User: This site on a lipoprotein from Gammaproteobacteria mixes exposed aromatic rings with charges of both signs. How does a minibinder cover the rings without stranding a charge?

The target is: MKYIASSLLLACCSFSAFSATPIDIKTVPEIMQAFEKPEIYRKRTVTLGRLPQSVEIGQQFPTYVSDGKGGYKLETTNRVTDNVIVARMPFAVAGNIYNEWLIPKDKWQETYGELPTSTKFERFKRIKTIQAIKIDERILKLLNSQDGKTATIAVSWDPKGMQVFKNGYLAEREYGIAPEEMQQNYERIK

The starting binder is: MLVRIDLSKIKEIELDGEYELNDEEYYLKATVYYDDDGELKELRLQGLFKNKAEAYEFVRDDYSK

Predicted complex (target, then binder):
């Protein structure tokens, strides 16, 4: 009857689950210090925006998504107020149907700066920036990388964490951006 | 209704299904799970996303407090 030793090994196996625990970068002093002099980026994605039409006020606003078969379907509706901006992706989900959503005006100003001035869609870029630091070999070692190429960090939206990559970025002290994603979807401001 | 989410209360983001807008782009629906005074609530996001980080950025940029 030696299951006590097996139980201790099982407790050590529970410790093995901790060894796979994502690292919270906010607990790594050298990483937090690097964020004192970050690179500054802005997402270059375009969002279309317009004011609600007077006839839309008080009405339900449809949000459409792709149905995966070249068509579209109604995902949800939300009531339009005079305190929102209508946003749209710059490409159709099917034919002439677009994914569109509502944003509070104060939040729109924080993210995009100027409000739309009419009920016709205009193109907006973000004014909101992100702070980022490049992931080099030193950062990977601080994150306990086993392959010298990747590591796993804690994020608020997934208990399994998020994989980050050499030559990618840590962003906003919170998450990672892959090298190709940063190059393609962001522009460096400073 | 337009819910404003406290980013510090997010517990999980799930991507829902697989949608293809064209051969070069691939977008998904997302649901955010968040704590509201000790109760776990969910919000289906109105946008479309390639991954969970994009959904997080959408909440941060367009939907947060």
């Amino acid at each position: 009857m030696k299951y006590i030793a097996s139980s201790l090994l099982l407790a050590c196996c529970s410790f093995s689950a901790f060894s796979a625990t994502p690292i919270d970068i906010k607990t790594v002093p050298e990483i937090m210090q690097a964020f004192e002099k970050p690179e500054i980026y802005r997402k270059r994605t375009v969002t279309l925006g317009r004011l609600p039409q007077s006839v839309e006020i008080g009405q339900q606003f449809p949000t459409y998504v792709s149905d995966g078969k070249g068509g579209y379907k109604l995902e949800t509706t939300n009531r339009v107020t005079d305190n929102v901006i209508v946003a749209r992706m710059p490409f159709a989900v099917a034919g002439n149907i677009y994914n569109e959503w509502l944003i509070p005006k104060d939040k729109w100003q924080e993210t995009y700066g100027e409000l739309p001035t009419s009920t016709k869609f205009e193109r907006f870029k973000r004014i909101k920036t992100i702070q980022a630091i490049k992931i080099d070999e030193r950062i990977l070692k601080l994150l306990n990388s086993q392959d010298g190429k990747t590591a796993t960090i804690a994020v608020s939206w997934d208990p399994k964490g998020m994989q980050v990559f050499k030559n990618g970025y840590l962003a906003e002290r919170e998450y990672g951006i892959a090298p190709e994603e940063m190059q393609q979807n962001y522009e460096r401001i400073k | 209704m337009l819910v404003r989410i406290d980013l510090s209360k997010i517990k999980e983001i799930e991507l829902d299904g697989e949608y293809e807008l064209n051969d070069e782009e691939y977008y998904l629906k997302a649901t955010v799970y968040y704590d509201d005074d000790g109760e776990l609530k969910e919000l289906r996001l109105q946008g479309l996303f390639k991954n969970k980080a994009e959904a997080y950025e959408f909440v941060r940029d367009d939907y947060s407090k």

Model: It has to match shape and charge together, since burying a polar group costs it contact with water. The starting binder lays a helix across target W101, W157 and Y175, and its strands near target V65 and E75. Every structure and outcome here is computed from models of the complex, not measured.

User: What does A53S in the binder's helix do?

Model: Predicted binding is weaker, so the start remains the running best. Binder A53 lightly touches target W157 and M162. Serine also brushes Y175 and G176 but makes no hydrogen bond, so its hydroxyl may be poorly satisfied in these largely nonpolar surroundings.

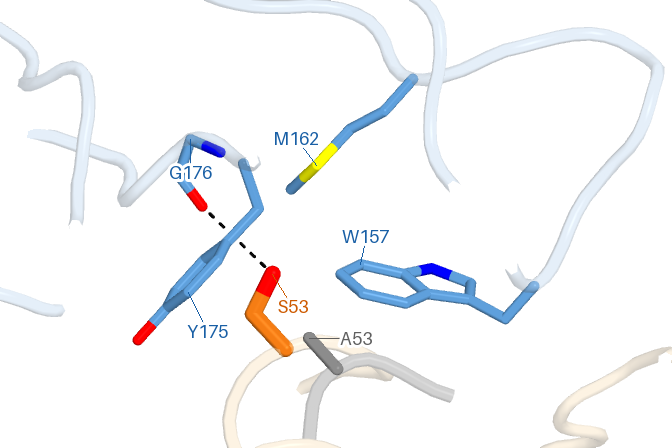
A53S, with the old side chain gray, the new one orange, and target W157, M162, Y175 and G176 blue. Dashes in these pictures mark polar contacts in a single prediction; only those that persist from model to model count as bonds in the text.

User: What about Y56M, F58Y and R60N together, in the same helix?

Model: This mutant is far less likely to bind, by the model, and cannot be placed reliably. In the running best, Y56 rests against target W157 and Y175, F58 lies on W101, and R60 hydrogen-bonds to K107, K128 and Y175. Disturbing that aromatic and polar fit could explain the loss, but no single substitution can be blamed.

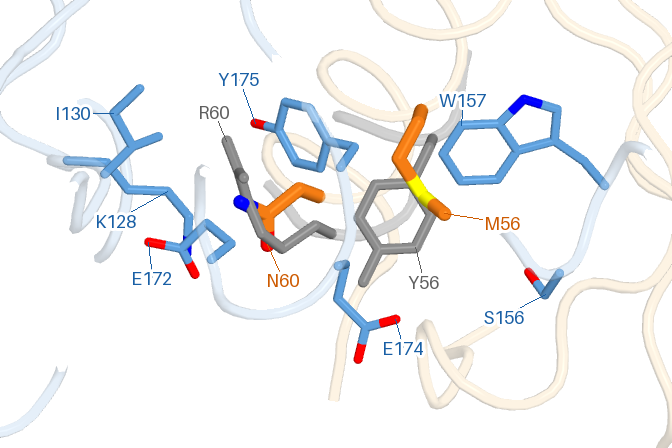
Y56M and R60N near target K128, W157, E174 and Y175.

User: And R44K, on the binder's fourth strand?

Model: Predicted binding is essentially unchanged, and R44 stays. Arginine forms a salt bridge with target E75, whereas lysine only grazes it. That suggests the bridge contributes little overall.

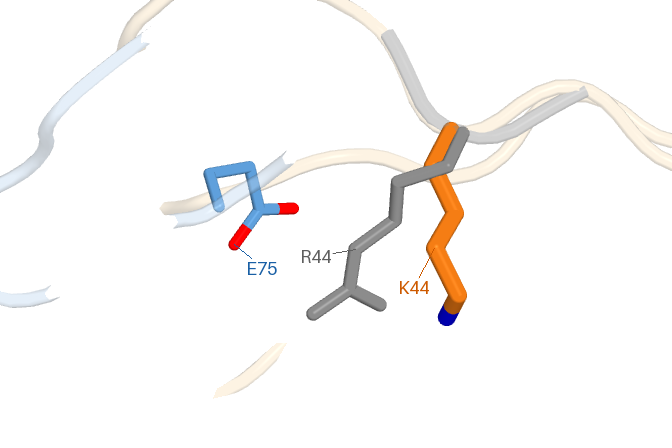
R44K beside target E75.

User: What happens with E57K in the helix?

Model: Predicted binding is much weaker, with no dependable placement. Binder E57 pairs with target K43 and hydrogen-bonds to Y175 and Y186. Lysine cannot accept those hydrogen bonds and would bring a positive charge toward K43, which probably adds repulsion.

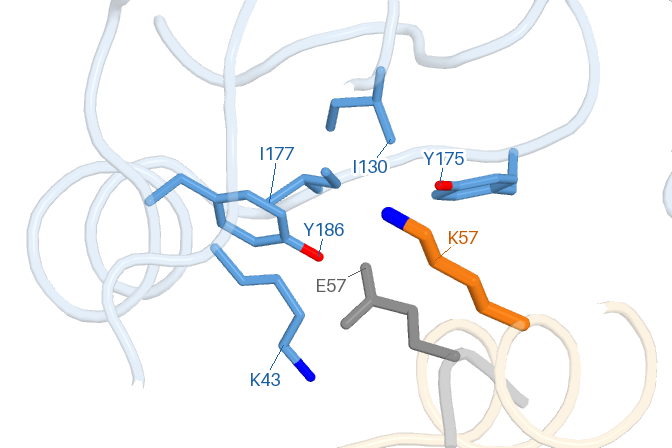
E57K among target K43, Y175, I177 and Y186.

User: And E57A?

Model: It is less likely to bind, by the model, though the drop is smaller than with lysine. Its position on the target is uncertain. Alanine removes the carboxylate without adding an opposite charge, so the bonds to target K43, Y175 and Y186 appear valuable in themselves.

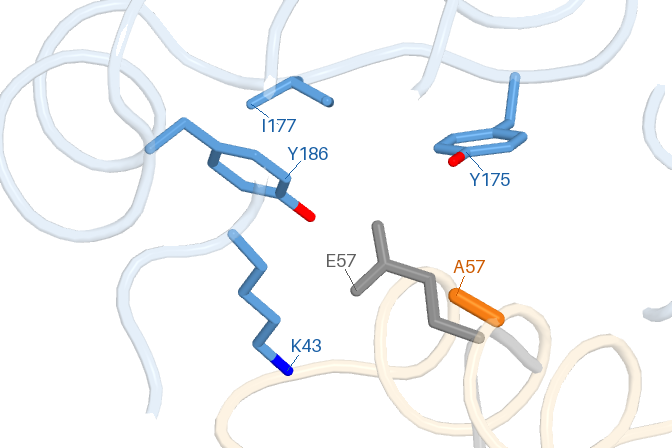
E57A with target K43, Y175, I177 and Y186.

User: What does K65E do at the binder's C-terminus?

Model: Predicted binding is weaker, and the model settles on no clear arrangement. Binder K65 only skims target K107. An acid might seem suitable near that lysine, and the contacts do not explain the result.

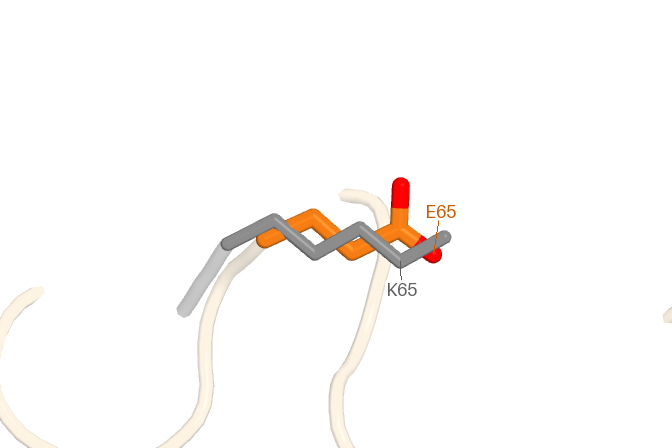
K65E, with no target residue close enough to be drawn.

User: How does D61R in the helix fare?

Model: By the model, it is far less likely to bind, and its placement is unreliable. Binder D61 forms salt bridges with target R126 and K128, while its backbone hydrogen-bonds to T111. Arginine would put a long, positive side chain among those basic residues, plausibly turning attraction into repulsion.

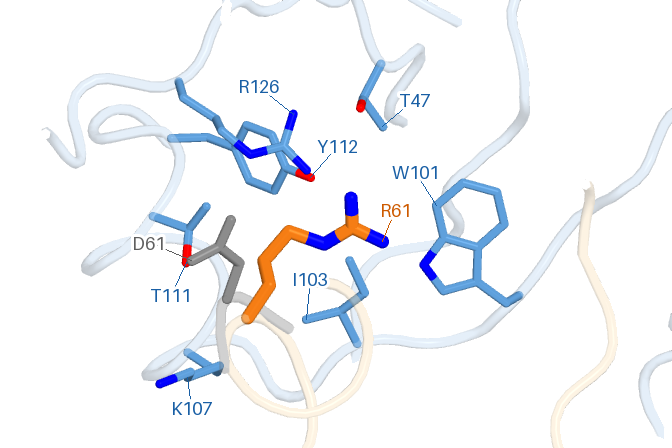
D61R laid onto the earlier design's pose, near target K107, T111, Y112 and R126.

User: Back at binder position 57, what about E57F?

Model: Predicted binding is much weaker, without a trustworthy structure. A ring might seem a match for target Y175 and Y186, but it cannot replace glutamate's hydrogen bonds to them or its salt bridge with K43. Its bulk may also crowd the site, which would explain why it fares worse than alanine.

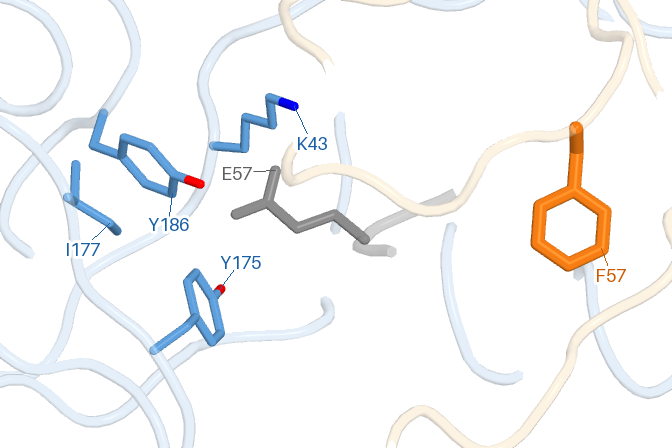
E57F overlaid on the earlier design's pose, with target K43, Y175, I177 and Y186.

User: What do E12W, E25L and Y63G do together?

Model: The mutant is much less likely to bind, by the model, which cannot place it with confidence. On the binder's strands, E12 brushes target S156 and W157, and E25 has no lasting contact. Y63, in the helix, lightly touches target L102 and K107. Such thin contacts do not explain the loss. Glycine may destabilize the helix, but its effect is not isolated.

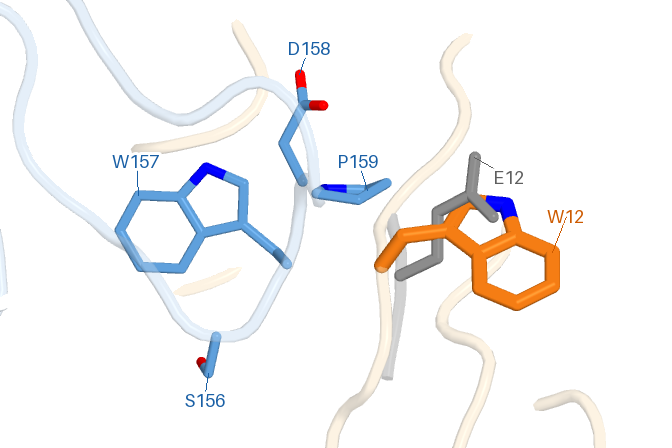
E12W laid onto the earlier design's pose, beside target S156, W157, D158 and P159.

User: And D61E?

Model: Predicted binding is weaker, though less so than with arginine, and the arrangement is uncertain. Glutamate keeps the charge but adds a methylene group. The salt bridges to target R126 and K128 therefore seem to depend on aspartate's reach as well as its charge.

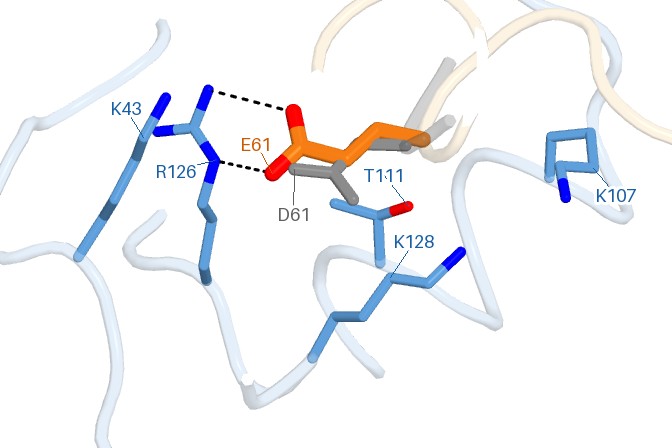
D61E near target K43, K107, T111, R126 and K128.

User: What about L2M, in the binder's N-terminal loop?

Model: This one is less likely to bind, by the model, so the start is still the running best. Leucine nestles against target V84, L102 and P104. Methionine keeps L102 and P104 but loses V84, suggesting that a branched side chain fills this nonpolar patch better.

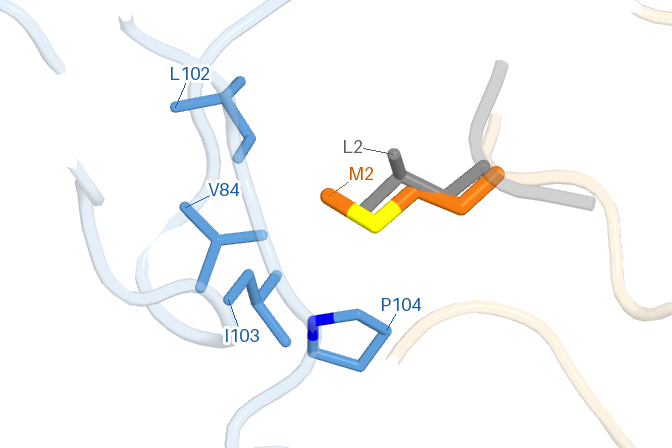
L2M against target V84, L102, I103 and P104.

User: What happens with R44N?

Model: Predicted binding is much stronger, and this mutant becomes the running best. The salt bridge to target E75 gives way to a light touch. Elsewhere, binder Q46 trades target W101 for V65 and A53 settles against M162, while I10 loosens from W157. Lysine also lost the bridge without any benefit, so the gain may come from a shorter, neutral side chain letting the strand sit differently.

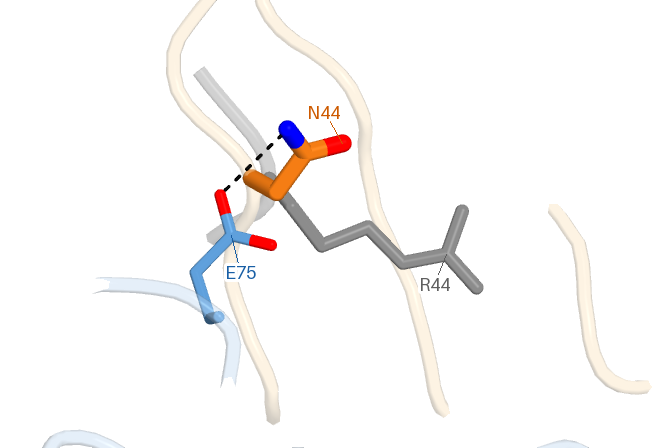
R44N beside target E75, with the old binder laid onto the new pose.

User: With N44 in place, what does E54S in the helix do?

Model: It is more likely to bind, by the model, and is carried forward. Binder E54 sits near target E181, another negative charge, and serine probably relieves that repulsion while just reaching K43. Binder K50 now contacts E181, E24 hydrogen-bonds to target Q184, and the backbone of N44 bonds to target E75.

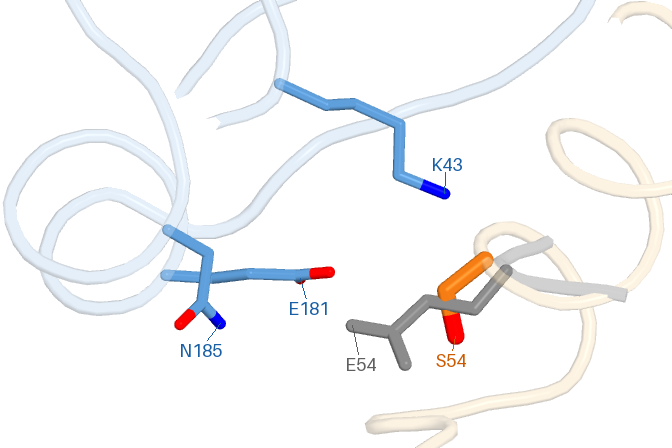
E54S with target K43, E181 and N185.

User: And E12K, on the first strand?

Model: Predicted binding is about level with the running best, so E12 stays. Both side chains only graze target W157, and small gains and losses occur elsewhere. Charge seems to matter little at this peripheral position.

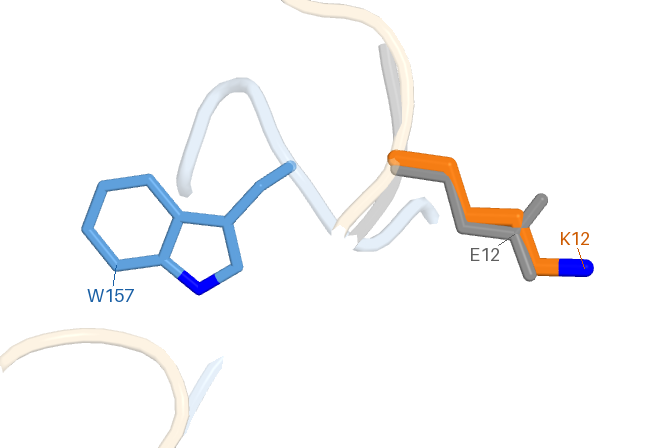
E12K next to target W157.

User: What about L48K, Y56H and F58H together?

Model: Predicted binding is far weaker, and no reliable complex emerges. Binder L48, in a loop, now only brushes target M89 and F91, while Y56 lies against W157 and Y175, and F58 against W101. A charge and smaller, more polar rings probably suit these nonpolar surfaces poorly, though their effects cannot be separated.

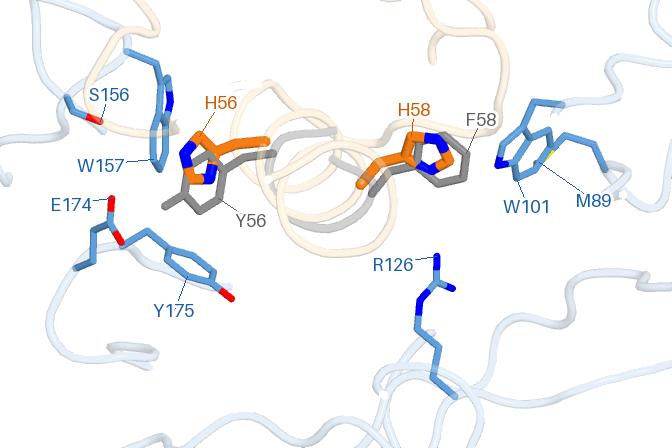
Y56H and F58H near target M89, W101, W157 and Y175.

User: How do I10L, K29M and Q46Y fare together?

Model: The mutant is more likely to bind, by the model, and becomes the running best. In a binder loop, L10 rests on target W157, which isoleucine was only skimming. On the third strand, M29 keeps contact with target S66, adds G68 and removes a positive charge near K73.

On the fourth strand, Q46 contacted target V65, V93 and N99 and hydrogen-bonded to the backbone of S66. Y46 keeps those neighbors, adds F91 and A92, and bonds to the backbone of A92 instead. Broader packing and less repulsion could both contribute, so none of the three can take the credit alone.

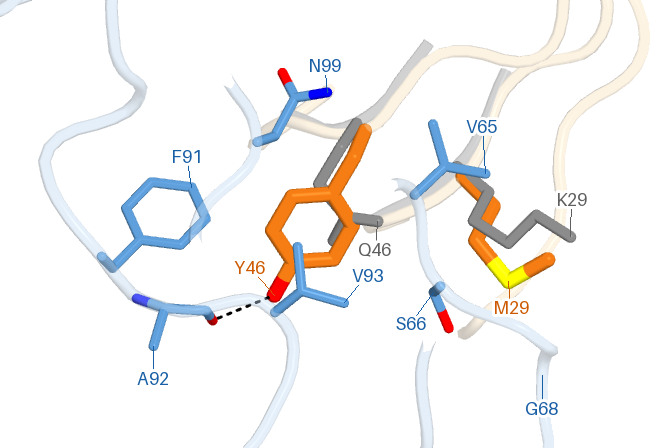
Q46Y and K29M with target V65, S66, G68, F91, A92, V93 and N99.

User: Which design is best overall?

Model: That last mutant, carrying I10L, K29M, R44N, Q46Y and E54S. Its predicted binding is much stronger than the start's, and the model is confident in its interface.

Its sequence is: MLVRIDLSKLKEIELDGEYELNDEEYYLMATVYYDDDGELKELNLYGLFKNKASAYEFVRDDYSK

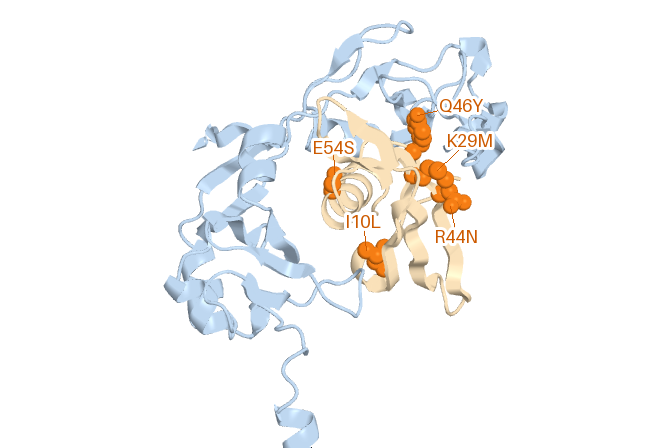
The final complex, with the target pale blue, the binder pale orange and side chains that differ from the start as orange spheres.

User: So what does this target want from a binder?

Model: The predictions favor a helix with precisely placed acids: glutamate at binder position 57 for target K43, Y175 and Y186, and aspartate at 61 for R126 and K128. Binder D62 also bonds to target W101, Y112 and R126, though it is never varied.

Around those acids, they favor alanine at 53 against target W157 and M162, and leucine at 2 by L102 and P104. Binder Y56 and F58 cover target W157, Y175 and W101, although they are changed only in groups. The backbone of binder I13 also bonds to that of target W157.

Short, neutral side chains are preferred at binder 44 and 54: asparagine by target E75 and serine near E181. L10, M29 and Y46 are favored as a set, with the tyrosine spreading across target V65 and the F91 to V93 loop.

The predictions argue against removing or reversing the charge at binder 57, reversing or lengthening the acid at 61, placing an acid near target E181, and making the nonpolar contacts more polar. A salt bridge to target E75 appears dispensable.